Designing a minibinder for a cyanobacterial chromosome segregation ATPase

The binder covers a mostly helical surface, a mix of charged, polar and hydrophobic side chains, on a chromosome segregation ATPase from Cyanobacteriota. None of these binders has been made or tested; structures and binding effects alike are computed.

Target sequence, possibly a single domain: MARARQLAQEGSYQEAIATATQIGSNRALYDEAQSDISSWQGRVQGRQKLQQAYRAAETGTPAALAAAIALASEVPADSATRSDADLIINQWSWQILSLATAQASSNLPSAVEMARQVPPRTEAYNAAQLKIQEWQQQQPVLPDDLQ

Starting binder, 94 residues: MSKPMTLKEFRKKFEELAEKLKKEYGFEILPPLPPEDDDDEKVFYSYLLVPGAAVPIRVEREGNIITSLTFRLKNITKEQKEKIEKAYDEIMNR

Computed backbone of the complex, before any changes:
């Protein structure tokens, strides 16, 4: 257990899990090892989820970035991994809005659809909603609308 | 990247590149960096944060050899692209 805890303190959670798993023949040590293993598995899952989000965002389209935000939002409350996830979530939210804004000069319906990809509870969400409202007011109204 | 290199050499150069980007331009590469010794993943992803964008970084490896480092310089300003390319050339091609 001491060696496994040292590996976890160094950030080597997969090695810590493997080391603790090999020690699990004593019942009292087994219970302590299972508690530590569960905690370390949560940290490994957070890192793996963040890598999945990173891979999903690689193409850089608004839809890909929104999917990556959803994946990164699933990162557990691990202080180091979660703060990294929050940083990139908010950066991607602004990138979606930037892409939408660039599209607005040539294709307003497309720009609106892109801005709608900005998820709620991200830093760019409110700005994206204001831009959608502004851009929709610039679109033509059907000629036989009632007053 | 001009030539494959060992993971140990790559880590040193990549940390120098990350430090240069941060100190000269304020562009930050998100942790963890570089790939860990005990990882067996052939492809590792990271991101360089610049104003208004996150630049994908893709690292390819075969065992203990890093075979590719790619920054996807798309949807960023010309100035940002030139800064990243200059720093890359100074560290990775030397």
């Amino acid at each position: 257990m001491a060696r496994a805890r040292q590996l976890a303190q160094e950030g080597s959670y997969q090695e810590a899990i493997a080391t603790a798993t090999q020690i699990g023949s004593n019942r009292a040590l087994y219970d302590e090892a299972q508690s530590d293993i569960s905690s370390w598995q949560g940290r490994v899952q957070g890192r793996q989820k963040l890598q999945q989000a990173y891979r999903a965002a690689e193409t850089g389209t608004p839809a890909a970035l929104a999917a990556a935000i959803a994946l990164a939002s699933e990162v557990p409350a691990d202080s180091a991994t979660r703060s990294d996830a929050d940083l990139i979530i908010n950066q991607w939210s602004w990138q979606i809005l930037s892409l939408a804004t660039a599209q607005a000069s040539s294709n307003l319906p497309s720009a609106v659809e892109m801005a709608r990809q900005v998820p709620p509870r991200t830093e760019a969400y409110n700005a994206a909603q204001l831009k959608i409202q502004e851009w929709q007011q610039q679109q033509p109204v059907l000629p036989d609308d009632l007053q | 990247m001009s030539k494959p290199m060992t993971l140990k050499e790559f880590r040193k150069k990549f940390e120098e590149l990350a430090e240069k980007l941060k100190k000269e331009y304020g562009f930050e590469i998100l942790p963890p960096l570089p790939p860990e010794d005990d990882d067996d993943e052939k492809v590792f992803y990271s991101y360089l944060l610049v104003p208004g964008a996150a630049v994908p970084i893709r690292v390819e490896r075969e065992g203990n050899i890093i075979t590719s480092l790619t920054f996807r310089l798309k949807n960023i300003t010309k100035e940002q692209k030139e800064k990243i390319e200059k720093a890359y050339d100074e560290i990775m091609n030397r």

Each mutant is built on, and compared with, the template, meaning the best design so far. Residues belong to the binder unless marked as the target's.

1. Phe44 rests against target Gln51, and Arg58 forms a salt bridge with target Glu58. Can you tell whether aspartate in place of Phe44, with histidine in place of Arg58, improves or worsens binding? Prediction: Worsens it greatly. No reliable complex emerges. Lost packing, lost charge pairing or both could be responsible.

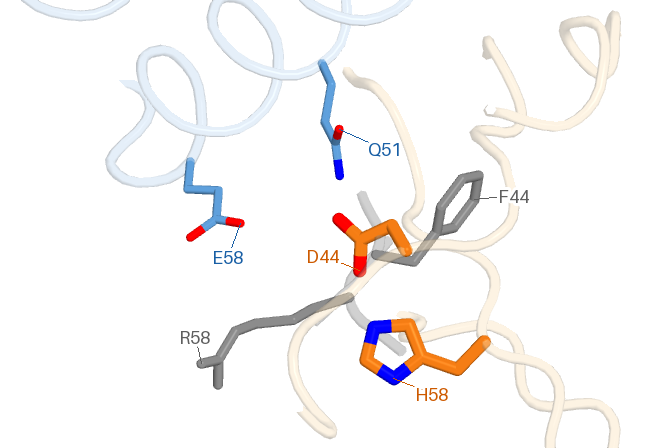
Aspartate 44 and histidine 58 near target Gln51 and Glu58, with old side chains gray, new ones orange and target residues blue. The close-ups each come from a single predicted structure, whose polar contacts are dashed; the text goes by what most predictions agree on, which may be fewer bonds.

2. Gly52, in a loop, grazes target Gln91 and Gln95. How would binding shift with lysine in its place? Prediction: It would probably strengthen, and this mutant becomes the template. Lysine also reaches target Trp94 and Ser98. Its long chain may cover extra surface, though such light contacts explain little.

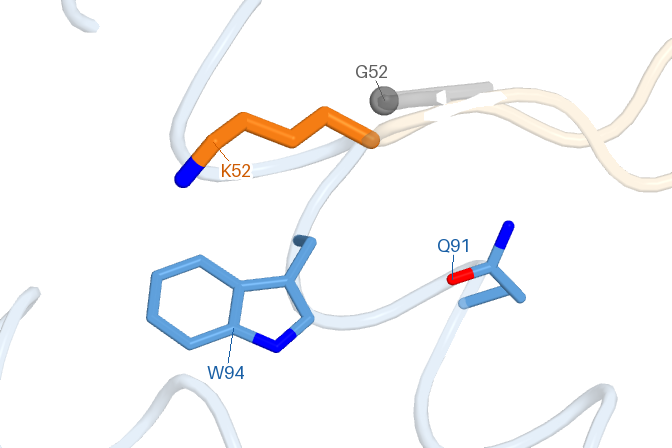
Lysine in place of Gly52, near target Gln91 and Trp94.

3. Leu30 touches target Leu87 and Ile88, Tyr45 meets target Gln51, Tyr54, Arg55 and Glu58, and Ala54's backbone hydrogen-bonds to target Gln95. Do glutamate in place of Leu30, isoleucine in place of Tyr45 and serine in place of Ala54 help or hurt? Prediction: Neither, so the template stays. Ile45 gives up hydrogen bonds to target Gln51 and Glu58, while Glu30 and Ser54 add others to target Tyr54 and Gln95. Gains and losses may cancel.

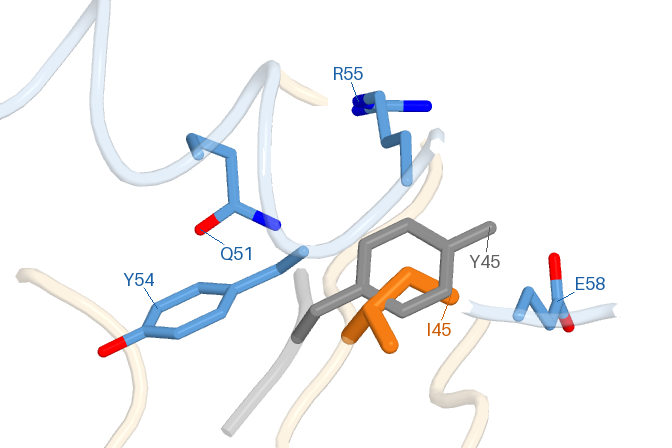
Isoleucine in place of Tyr45, near target Gln51, Tyr54, Arg55 and Glu58.

4. Tyr47, on the first strand, lies against target Tyr54, Ile88 and Trp92 and hydrogen-bonds to the target's backbone. Leu30 touches target Leu87 and Ile88. Does histidine in place of Tyr47, with phenylalanine in place of Leu30, improve or worsen binding? Prediction: Worsens it sharply. Of those partners, His47 keeps only target Tyr54, and Phe30 meets target Asp84 and Leu87. Uncovering the hydrophobic target residues Ile88 and Trp92 is a plausible cost.

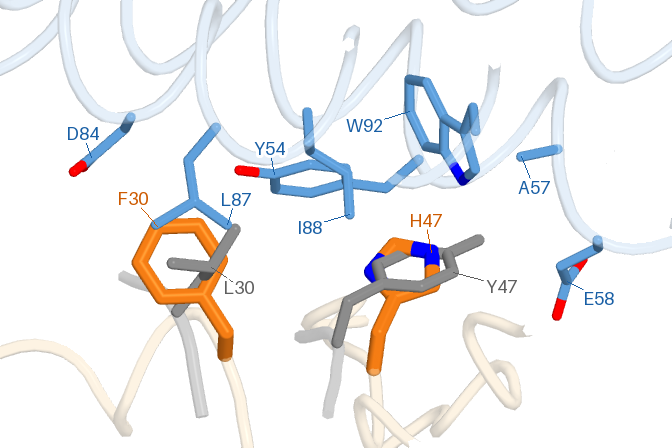
Histidine 47 and phenylalanine 30, near target Tyr54, Leu87, Ile88 and Trp92.

5. Pro31 touches target Asp84 and makes a backbone hydrogen bond to target Tyr54, while Leu49 rests on target Gln91. How would binding shift with leucine in place of Pro31 and methionine in place of Leu49? Prediction: It would likely weaken. Met49 keeps its partner and Leu31 packs against target Leu50, Gln51 and Tyr54, but the binder moves. Hydrogen bonds lost at Tyr47 and Val50 may outweigh the new packing.

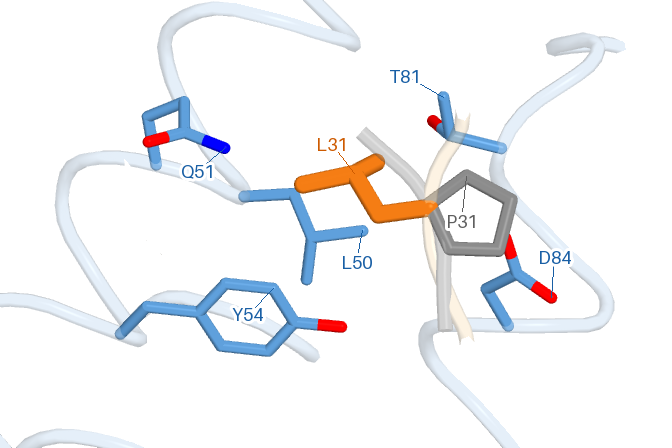
Leucine in place of Pro31, near target Leu50, Gln51, Tyr54 and Asp84.

6. Loop residues Glu41 and Lys74 have no lasting partners, whereas Tyr47 contacts target Tyr54, Ile88 and Trp92. Do aspartate in place of Glu41, glutamine in place of Tyr47 and phenylalanine in place of Lys74 help or hurt? Prediction: They help, and all three enter the template. Gln47 preserves the packing and hydrogen-bonds to target Trp92, Phe74 meets target Thr59, and neighboring Asn75 bonds to the backbone of target Gly60. Asp41 stays free. Any of these gains could contribute.

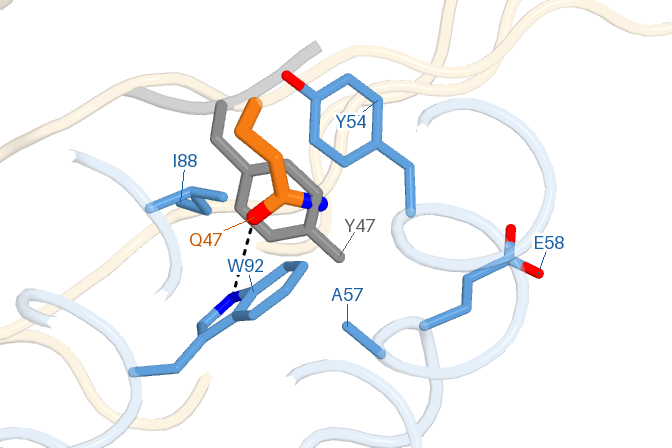
Glutamine in place of Tyr47, near target Tyr54, Ile88 and Trp92.

7. Asp38 lies against target Glu15, and Phe74 against target Thr59. Can you tell whether arginine in place of Asp38, with tyrosine in place of Phe74, improves or worsens binding? Prediction: Neither; it looks neutral, and the template stays. Tyr74 keeps the contact, and Arg38 forms a salt bridge with target Glu15. A charge pair on a loop may be worth little when water competes for it.

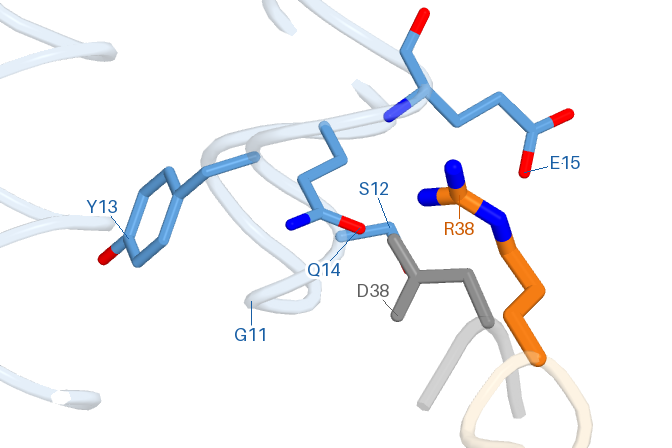
Arginine in place of Asp38, near target Gly11 through Glu15.

8. On the first strand, Phe44 touches target Gln51, Tyr45 covers target Tyr54, Arg55 and Glu58, and Val50's backbone bonds to target Gln91. How would binding shift with histidine in place of Phe44, threonine in place of Tyr45 and serine in place of Val50? Prediction: It would likely weaken severely. The binder finds no convincing placement. Smaller, more polar side chains may cost packing or unsettle the strand.

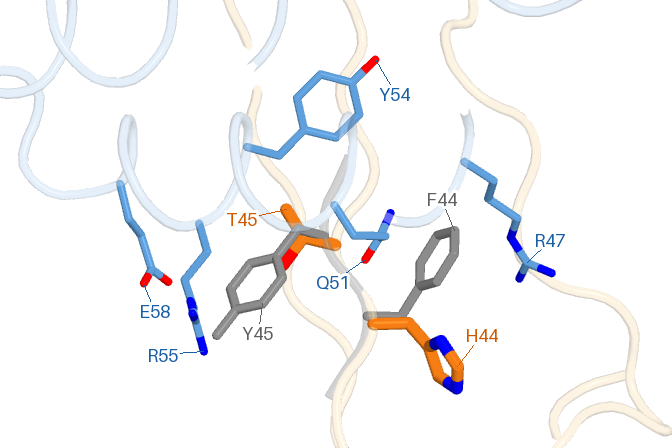
Threonine 45 and histidine 44, overlaid on the template's pose near target Gln51, Tyr54 and Arg55.

9. Asp39, in a loop, forms a salt bridge with target Arg47. Does leucine in its place help or hurt? Prediction: Neither, and the template keeps aspartate. Leu39 makes no lasting contact, so the bridge seems dispensable, or else small rearrangements elsewhere compensate.

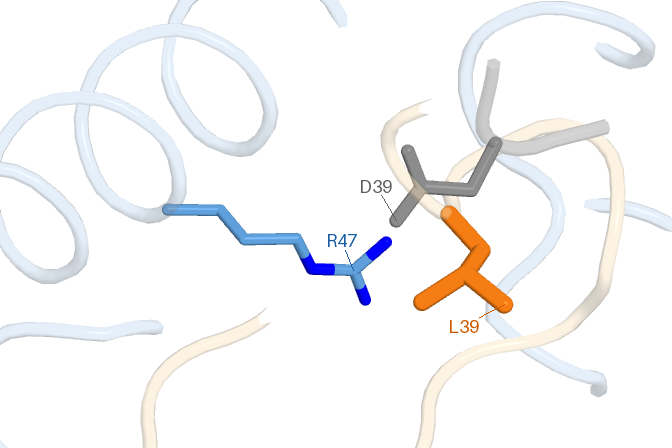
Leucine in place of Asp39, near target Arg47.

10. Tyr45 covers target Tyr54, Arg55 and Glu58, and Arg72 pairs with that same glutamate. Does glutamine in place of Tyr45, with aspartate in place of Arg72, improve or worsen binding? Prediction: Worsens it greatly. No dependable bound structure appears. Losing the ring may matter, as may bringing a negative charge toward target Glu58.

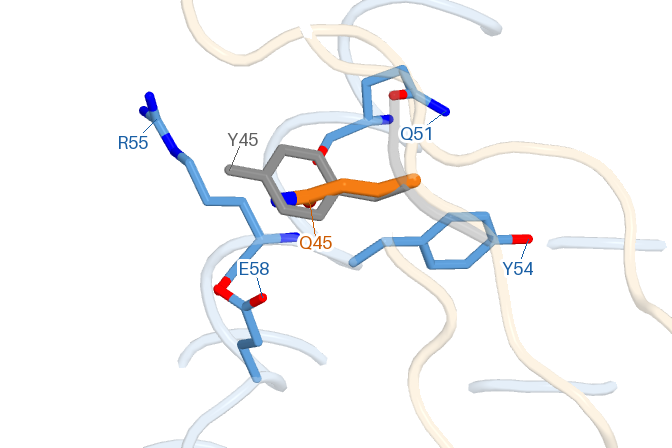
Glutamine in place of Tyr45, overlaid on the template's pose near target Tyr54, Arg55 and Glu58.

11. Ala53, on the second strand, bonds through its backbone to target Gln91. How would binding shift with serine in its place? Prediction: It would probably not shift, so the template stays. Ser53 keeps that bond and adds a contact with target Gln95, apparently too small a gain to register.

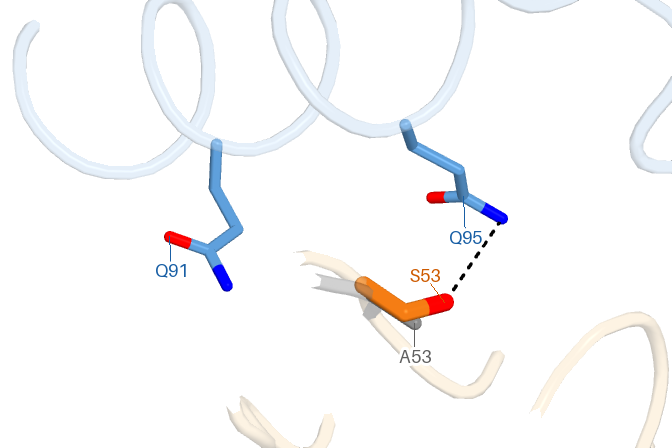
Serine in place of Ala53, near target Gln91 and Gln95.

12. Tyr45 lies across target Tyr54, Arg55 and Glu58, the last also paired with Arg58. Do histidine in place of Tyr45 and glutamate in place of Arg58 help or hurt? Prediction: They hurt. His45 no longer reaches target Glu58, and the new glutamate puts a like charge beside it. Repulsion probably contributes.

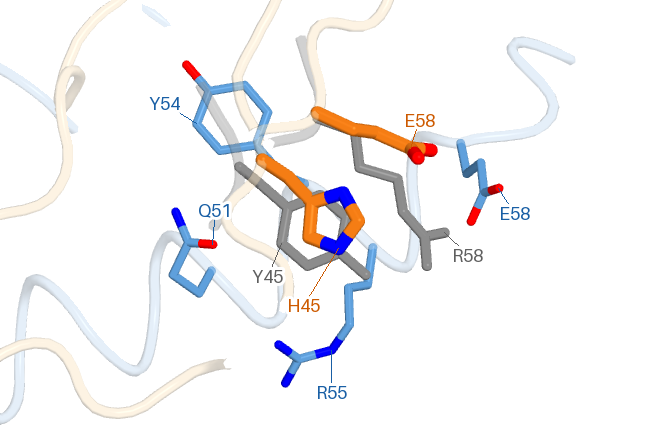
Histidine 45 and glutamate 58, near target Gln51, Tyr54, Arg55 and Glu58.

13. Arg58 reaches target Glu58 from the second strand. Can you tell whether asparagine in its place improves or worsens binding? Prediction: Worsens it greatly. The model cannot place the binder with confidence. This lone substitution points to the arginine itself, presumably because a short, neutral amide cannot supply the salt bridge.

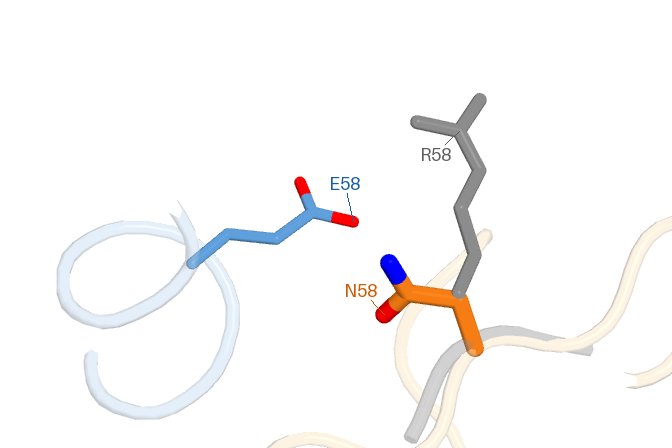
Asparagine in place of Arg58, overlaid on the template's pose near target Glu58.

14. Pro32, in a loop, touches target Arg47, and Ala53's backbone bonds to target Gln91. How would binding shift with leucine in place of Pro32 and serine in place of Ala53? Prediction: It would probably strengthen, and both join the template. Ser53 again touches target Gln95. Leu32 has no steady partner, but Leu33 now settles against target Leu50, Gln51 and Tyr54. Since serine alone looks neutral, removing proline may be what lets the loop fit better.

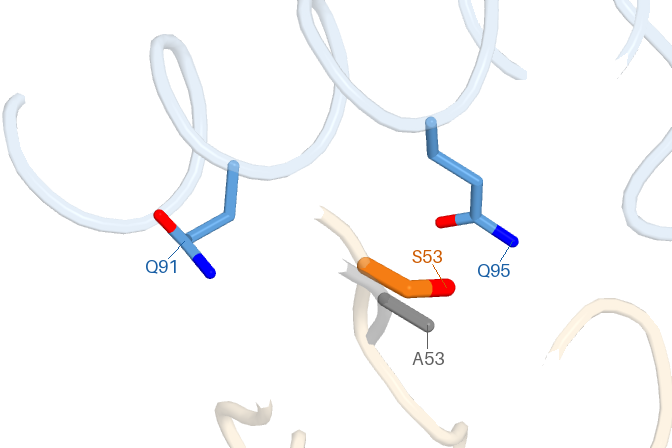
Serine in place of Ala53, beside target Gln91 and Gln95.

15. Leu33 nestles among target Arg47, Leu50, Gln51 and Tyr54, while Arg58 pairs with target Glu58. Do phenylalanine in place of Leu33 and tyrosine in place of Arg58 help or hurt? Prediction: They hurt badly. Phe33 additionally reaches target Thr81 and Asp84, but the binder shifts, Tyr58 merely touches the glutamate, and Tyr45 leaves target Arg55 and Glu58. The missing salt bridge is a likely cause, though the bulkier ring may contribute.

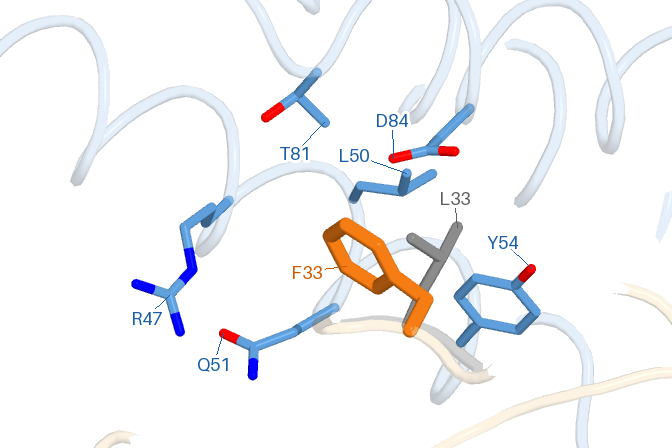
Phenylalanine in place of Leu33, with the old binder overlaid on the new pose near target Leu50, Tyr54, Thr81 and Asp84.

The best design is mutant 14, which carries Leu32, Asp41, Gln47, Lys52, Ser53 and Phe74. Its interface is confidently modelled, and it is predicted to bind far better than the starting binder.

Final sequence: MSKPMTLKEFRKKFEELAEKLKKEYGFEILPLLPPEDDDDDKVFYSQLLVPKSAVPIRVEREGNIITSLTFRLFNITKEQKEKIEKAYDEIMNR

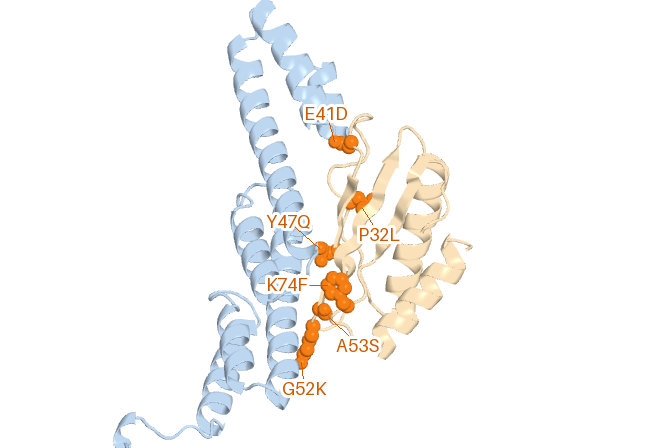
The final complex, with the target pale blue, the binder pale orange and side chains that differ from the start as orange spheres.

The predictions favor arginine at binder position 58, facing target Glu58; every mutant replacing it fares worse. They favor a side chain at 47 that reaches target Tyr54, Ile88 and Trp92, as glutamine does, and a loop that lays Leu33 against target Leu50, Gln51 and Tyr54. Tyrosine at 45 offers broad packing, although isoleucine is tolerated in one combination. Backbone hydrogen bonds from positions 50, 53 and 54 hold target Gln91 and Gln95, with lysine preferred to glycine at 52. The predictions disfavor acidic residues near target Glu58, swapping several first-strand side chains for smaller polar ones at once, and added bulk that comes with a shift of the whole binder.